Student: A tyrosine on one helix of our target, a phage protein, sits amid the side chains of the starting minibinder.

The target sequence is MADQKFIDIKVIQGGWNVDAGQQPEQASDLYSIAQDVKHRIMESGLARRLLAERNPTLRADVLVQIEQAAEQDERIIPGSVYANETKIGTVELTAKAFDFSDSIDIEVNQ

The starting binder is SEVEPESLKDFIEEAKEIIEEILANGGKHPEDYVELVRLETEDRNMAIIYDSKNRTYIFEDGDISLTLSEEQMLSLLDYFEEELKNQ

Computed backbone of the complex, before any changes:
Amino acid sequence: MADQKFIDIKVIQGGWNVDAGQQPEQASDLYSIAQDVKHRIMESGLARRLLAERNPTLRADVLVQIEQAAEQDERIIPGSVYANETKIGTVELTAKAFDFSDSIDIEVNQ
Amino acid sequence: SEVEPESLKDFIEEAKEIIEEILANGGKHPEDYVELVRLETEDRNMAIIYDSKNRTYIFEDGDISLTLSEEQMLSLLDYFEEELKNQ
């Protein structure tokens, strides 16, 4: 395989929220989340399935499964993941991660 | 610097120097969207791009891209530097 780039993961607006008086989350955590999501998607075989699928409806289903795989990481805000196929064999994925300072409030509401 | 970095260590050092210069200039830069530094080797393609209108940094590492504040960007560079010491 010459293709080393099945998935382009782009966290366009990280979930880092810095309120007045609060300390920012470390950027290393966001970097780790992005790497973990990438590895999960690559190890799942979904990117490979997308490349092999020619039926438009089934391709759309695989893109949804990629979004769902990314959302399995509890640090990802549900509903924030968008997978877009920018060209054949290349998926750009955008996602937002919880600011752990704010996620304490979200944890209570579950 | 006139020489592009060839290692992660050089990338970190150059990135910190450039970002500190931008901070010393009040976050201003003549270009609205400028690549500050890039490390491109057979195994790695890292870059830092500065968005001067928003005072945010876009860190790229292969197929990953993060939008970070100046404090977050410096914190990430410190993290990489610490990882290098633990090799």

Tutor: That is target Y31, which hydrogen-bonds to binder D61. Every structure and binding effect we discuss is computed rather than measured.

Student: The opening round changes the binder by L66F, L68F and Y79Q. L66 touches target V11, L30 and Y31, L68 grazes A27 and L30, and Y79 meets S28. Is this a gain-of-binding variant?

Tutor: No, it is predicted to lose binding. No reliable pose emerges, though the phenylalanines may crowd the target helix.

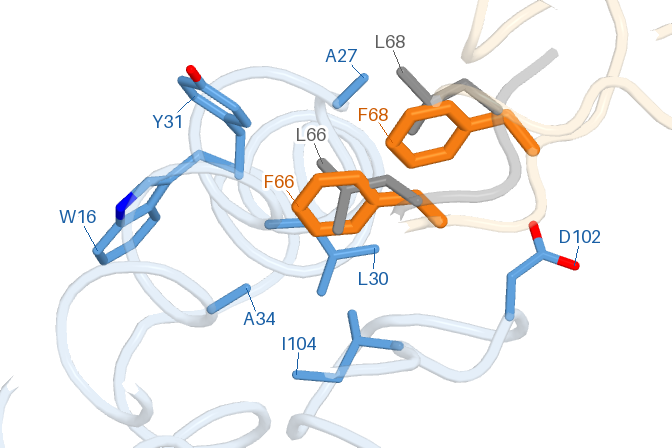
L66F and L68F near target L30 and Y31, with old side chains gray, new ones orange and target residues blue. These views use one predicted model apiece and draw its polar contacts as dashes; a bond that most other predictions lack is treated as absent in the text.

Student: What do L68Y, L76Y and F80W do to the complex's strength? L68 grazes target A27 and L30, L76 covers A27, S28 and Y31, and F80 touches Y31.

Tutor: They weaken it greatly in the prediction, leaving no dependable pose. The enlarged side chains may not fit together.

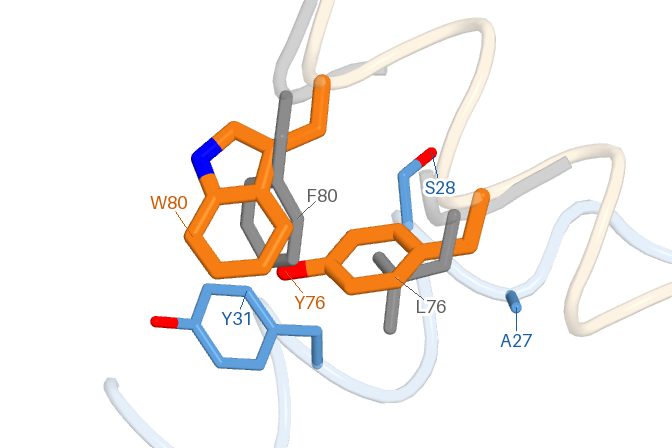
L76Y and F80W overlaid on the earlier pose, beside target A27, S28 and Y31.

Student: Do D63N, E71K and Y79G push affinity up or down? D63 salt-bridges target K38 and pairs with I9's backbone, E71 has no steady partner, and Y79 touches target S28.

Tutor: Down, as modelled. The placement is uncertain, but losing the charge facing K38 could contribute.

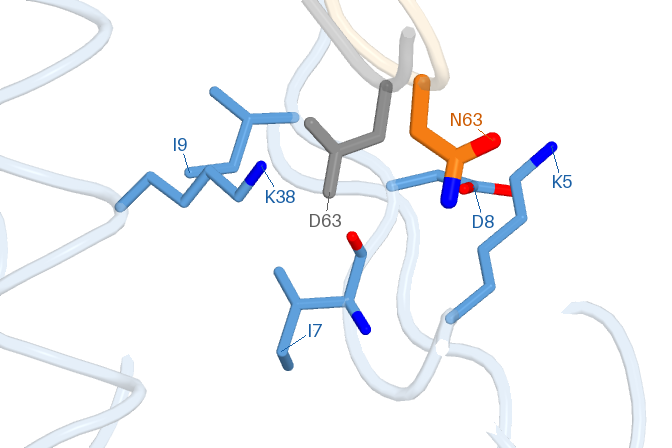
D63N overlaid on the earlier pose, near target D8, I9 and K38.

Student: Rate A15G, R44I and S75E as changes to binding. Only S75 reaches the target, brushing A27.

Tutor: Beneficial, the prediction says, so this becomes the parent sequence. E75 skims target E25, Q26 and A27, and the pose shifts. The binder's edge strand gives up backbone bonds to target I9 and V11, and binder D63 now pairs with target E107. The contacts don't reveal which change causes this.

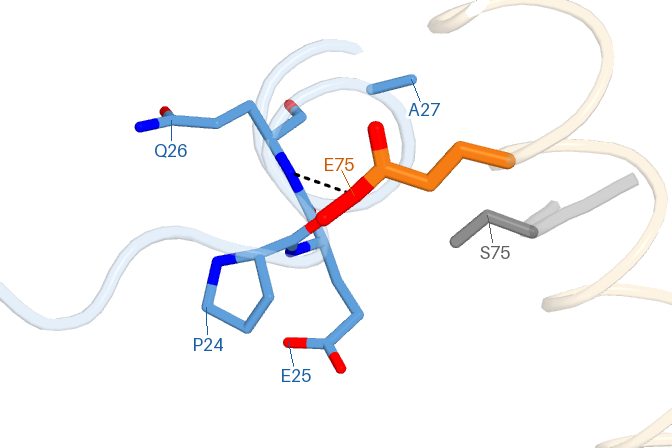
S75E beside target E25, Q26 and A27.

Student: Does binding survive M46A, F59M and L76G intact? M46 grazes target Y31, F59 rests against it, and L76 covers A27, S28 and Y31.

Tutor: No, predicted binding weakens sharply, with no trustworthy pose. Together these changes probably strip away packing around Y31.

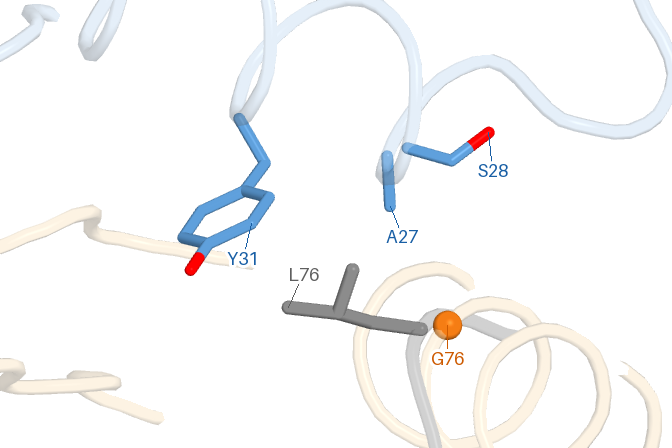
L76G overlaid on the earlier pose, facing target A27, S28 and Y31.

Student: Should I64L, T67I and L76F count as gaining binding? I64 touches target A34, Q35 and K38, T67 meets D102, and L76 covers A27, S28 and Y31.

Tutor: No, a large loss is predicted, and the pose is unresolved. All the replacements are hydrophobic, so shape may matter as well as greasiness.

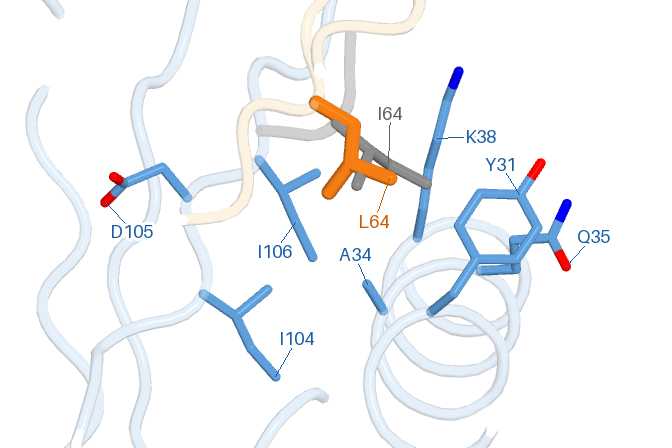
I64L overlaid on the earlier pose, near target A34, Q35 and K38.

Student: How do R55L, S65T and L68Y affect the complex's strength? R55 has no steady contact, S65 pairs with target D105's backbone, and L68 touches target A27.

Tutor: They greatly strengthen the modelled complex, giving a new parent sequence. T65 keeps the pairing, while Y68 lies against target A27 and L30 and hydrogen-bonds to A27's backbone. Binder E75 also settles onto A27. Tyrosine plausibly helps by combining a broad ring with a hydroxyl anchor, though its effect isn't isolated. It also appeared in the second round's loss, with different companions and another parent.

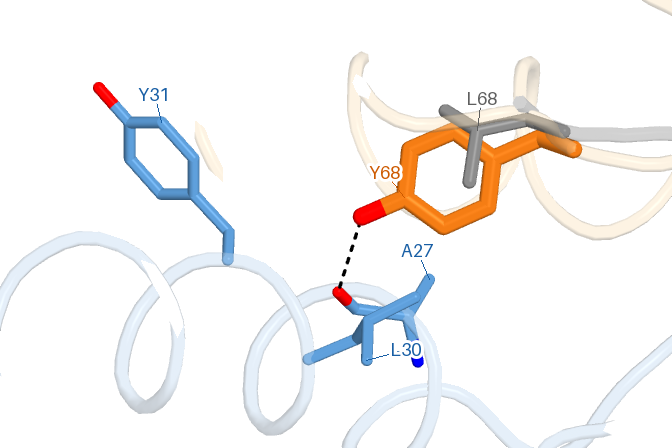
L68Y beside target A27, L30 and Y31.

Student: Which way do T67Y, E75G and L76F push affinity? T67 touches target D102, E75 meets A27, and L76 covers A27, S28 and Y31.

Tutor: Far down, by prediction. In a shifted pose, Y67 hydrogen-bonds to target D105, but G75 loses contact, F76 keeps only target Y31, and binder F80 leaves that ring. New contacts from the binder's N-terminus apparently cannot repay the lost helix packing.

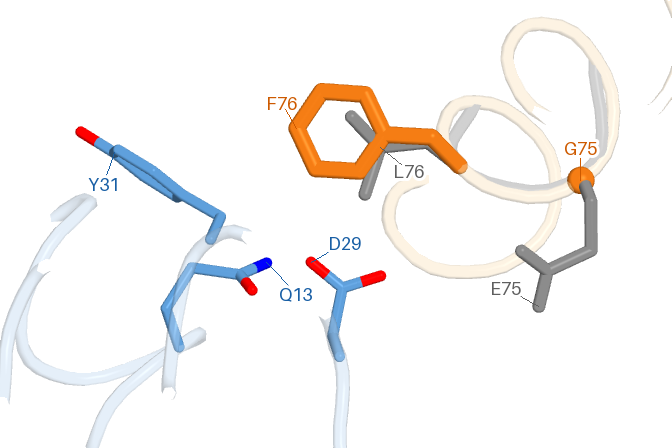
L76F and E75G near target Q13, D29 and Y31, with the old binder overlaid on the new pose.

Student: How would you rate M46F, I64K and Y68M? M46 grazes target Y31, I64 touches A34, Q35 and K38, and Y68 holds A27 and L30.

Tutor: Very harmful, most likely, and no convincing pose is predicted. Lysine may be repelled by target K38, and methionine cannot make tyrosine's hydrogen bond.

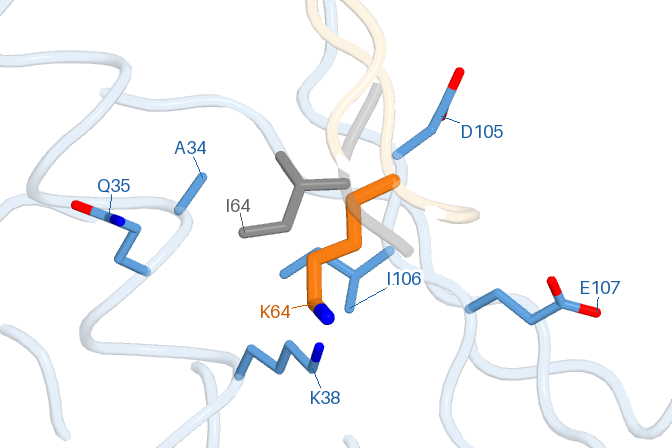
I64K overlaid on the earlier pose, near target A34, Q35 and K38.

Student: Does binding withstand L66M, Y68F and E75M? L66 contacts target L30, Y31 and I104, while Y68 and E75 both meet target A27.

Tutor: No, it is expected to weaken greatly. Without a settled pose, the missing hydroxyl and altered packing are only suspects.

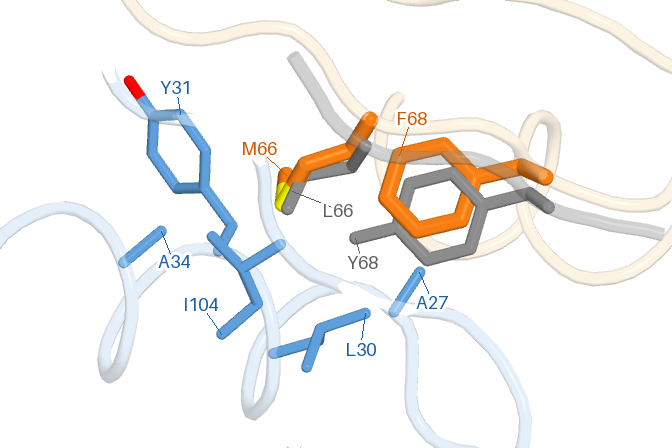
L66M and Y68F near target A27, L30, Y31 and I104.

Student: Is F59L with D63M and E71F a gain-of-binding variant? F59 touches target Y31, D63 engages K38 and E107, and E71 has no steady partner.

Tutor: No, computed binding falls steeply. The pose shifts, with L59 still on Y31 and F71 unengaged. M63 keeps the backbone bond to target E107 and touches K38 and M42, but cannot form a salt bridge. As with D63N, the lost charge may matter, although the F59 ring disappears too.

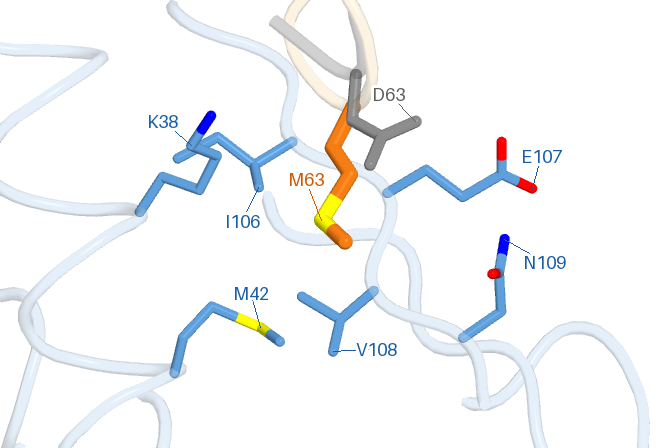
D63M beside target K38, M42 and E107.

Student: What do E75Y, L76I and F80M do to the complex? E75 touches target A27, L76 covers A27, S28 and Y31, and F80 meets Y31.

Tutor: They weaken it severely in the prediction, and its geometry is unclear. Isoleucine branches near the backbone and may suit this helical position less than leucine.

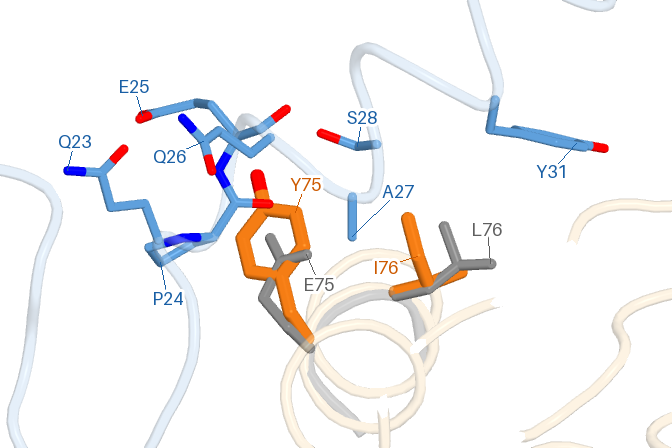
E75Y and L76I overlaid on the earlier pose, near target A27, S28 and Y31.

Student: Do T65E, L66P and S69N raise or lower affinity? T65 pairs with target D105, L66 contacts L30, Y31 and I104, and S69 has no steady contact.

Tutor: They lower predicted affinity greatly, with no credible pose. Proline lacks a backbone NH and probably distorts the pairing strand.

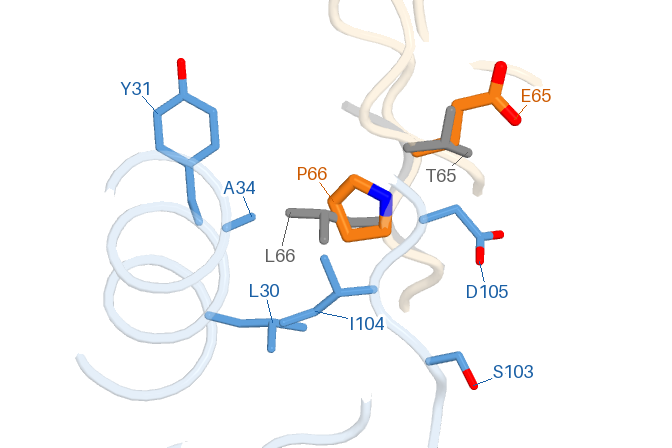
L66P and T65E overlaid on the earlier pose, near target Y31, I104 and D105.

Student: Rate Y68L, L76I and Y79S. Y68 holds target A27 and L30, L76 covers A27, S28 and Y31, and Y79 touches S28.

Tutor: Very harmful, as modelled. The pose shifts, L68 merely brushes A27, I76 retains only A27, and S79 skims target I12, Q13 and S28. The new side chains seem to cover the start of the target helix poorly.

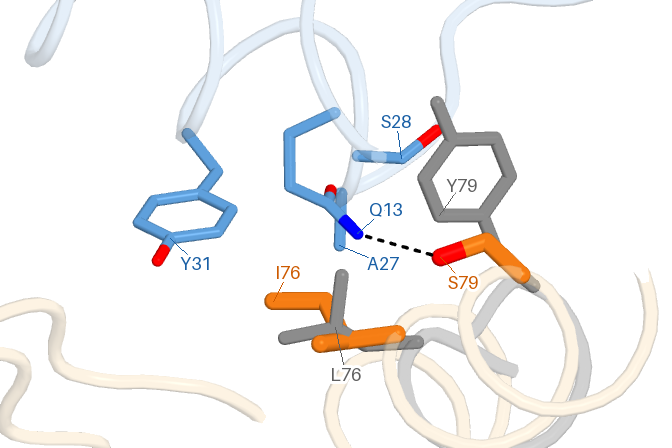
L76I and Y79S near target Q13, A27 and S28, with the old binder overlaid on the new pose.

Student: Does binding stay intact with Y68E, S69T and E71A? Only Y68 has steady contacts, with target A27 and L30.

Tutor: No, predicted binding drops sharply and no pose is convincing. Glutamate probably replaces neither the ring's packing nor its donated hydrogen bond.

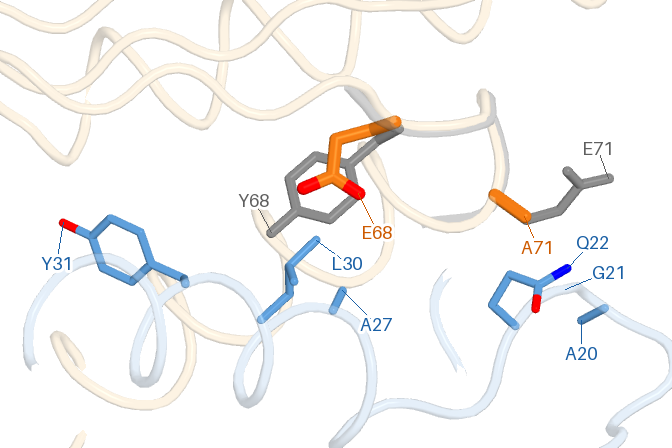
Y68E and E71A overlaid on the earlier pose, near target Q22, A27 and L30.

Student: Do I44N, L66M and Y68F gain binding? I44 has no steady partner, L66 contacts target L30, Y31 and I104, and Y68 holds A27 and L30.

Tutor: No, a large loss is computed. F68 keeps the packing without the hydrogen bond, M66 loses target I104, and binder D63 loses its salt bridge. This suggests the hydroxyl matters, but the other changes could share the blame.

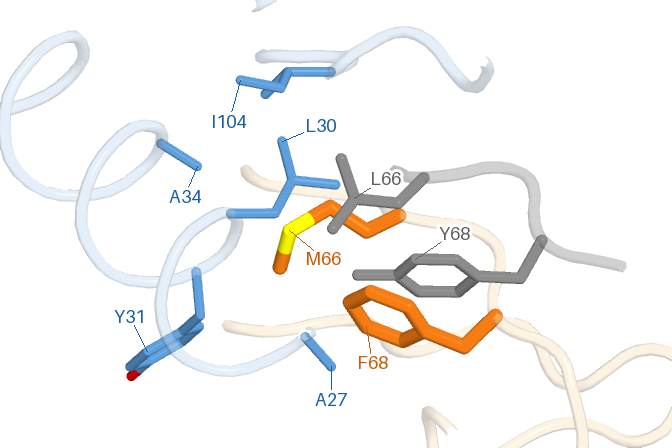
L66M and Y68F beside target A27, L30 and I104.

Student: What happens to the complex's strength with I64R, Y68L and Q72I? I64 touches target A34, Q35 and K38, Y68 holds A27 and L30, and Q72 grazes A27 and F100.

Tutor: It is predicted to fall greatly, with the placement left uncertain. Like lysine earlier, arginine may sit badly beside target K38, and the binder again loses Y68.

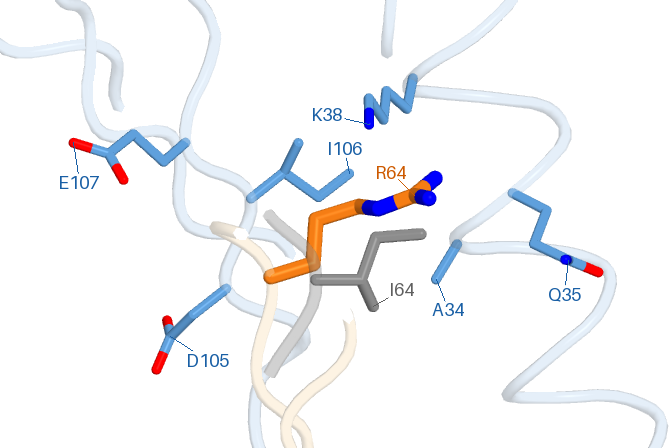
I64R overlaid on the earlier pose, near target A34, Q35 and K38.

Student: Do T67R, Y68I and F80Q move affinity up or down? T67 touches target D102, Y68 holds A27 and L30, and F80 meets Y31.

Tutor: Far down, in the prediction. R67 still touches D102, but I68 keeps only its packing against A27, and Q80 leaves Y31. Losing both aromatic rings is a plausible cause.

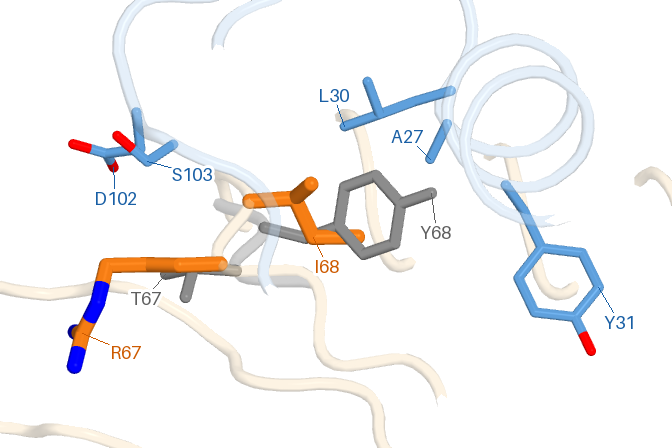
Y68I and T67R near target A27, L30 and D102.

Student: Which design comes out best overall?

Tutor: The seventh round's, carrying A15G, R44I, R55L, S65T, L68Y and S75E. It is predicted to bind far better than the start, with a confidently modelled interface.

Its sequence is SEVEPESLKDFIEEGKEIIEEILANGGKHPEDYVELVRLETEDINMAIIYDSKNLTYIFEDGDITLTYSEEQMLELLDYFEEELKNQ

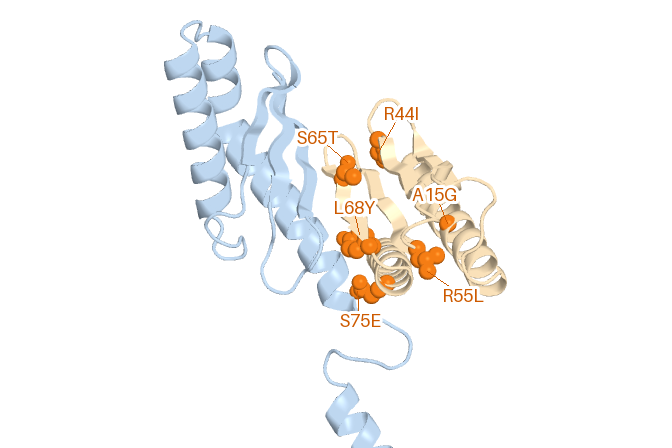
The final complex, with the target pale blue, the binder pale orange and side chains that differ from the start as orange spheres.

Student: So what does this target want from a binder?

Tutor: The predictions favor a close-fitting hydrophobic surround for target Y31, built from binder F59, L66, L76 and F80, with a hydrogen bond from D61. At the start of that target helix, they favor binder Y68 reaching A27's backbone, with E75 against A27 and Y79 against S28.

They also favor an edge strand pairing binder D63 and T65 with target E107 and D105. Position 63 seems to want an acid for target K38, and position 64 an isoleucine against target A34 and Q35.

Because the changes come in groups, each preference is an inference. Still, the predictions argue against proline in that strand, positive charge at 64, replacing either leucine at 66 or 76, and giving up the tyrosine at 68.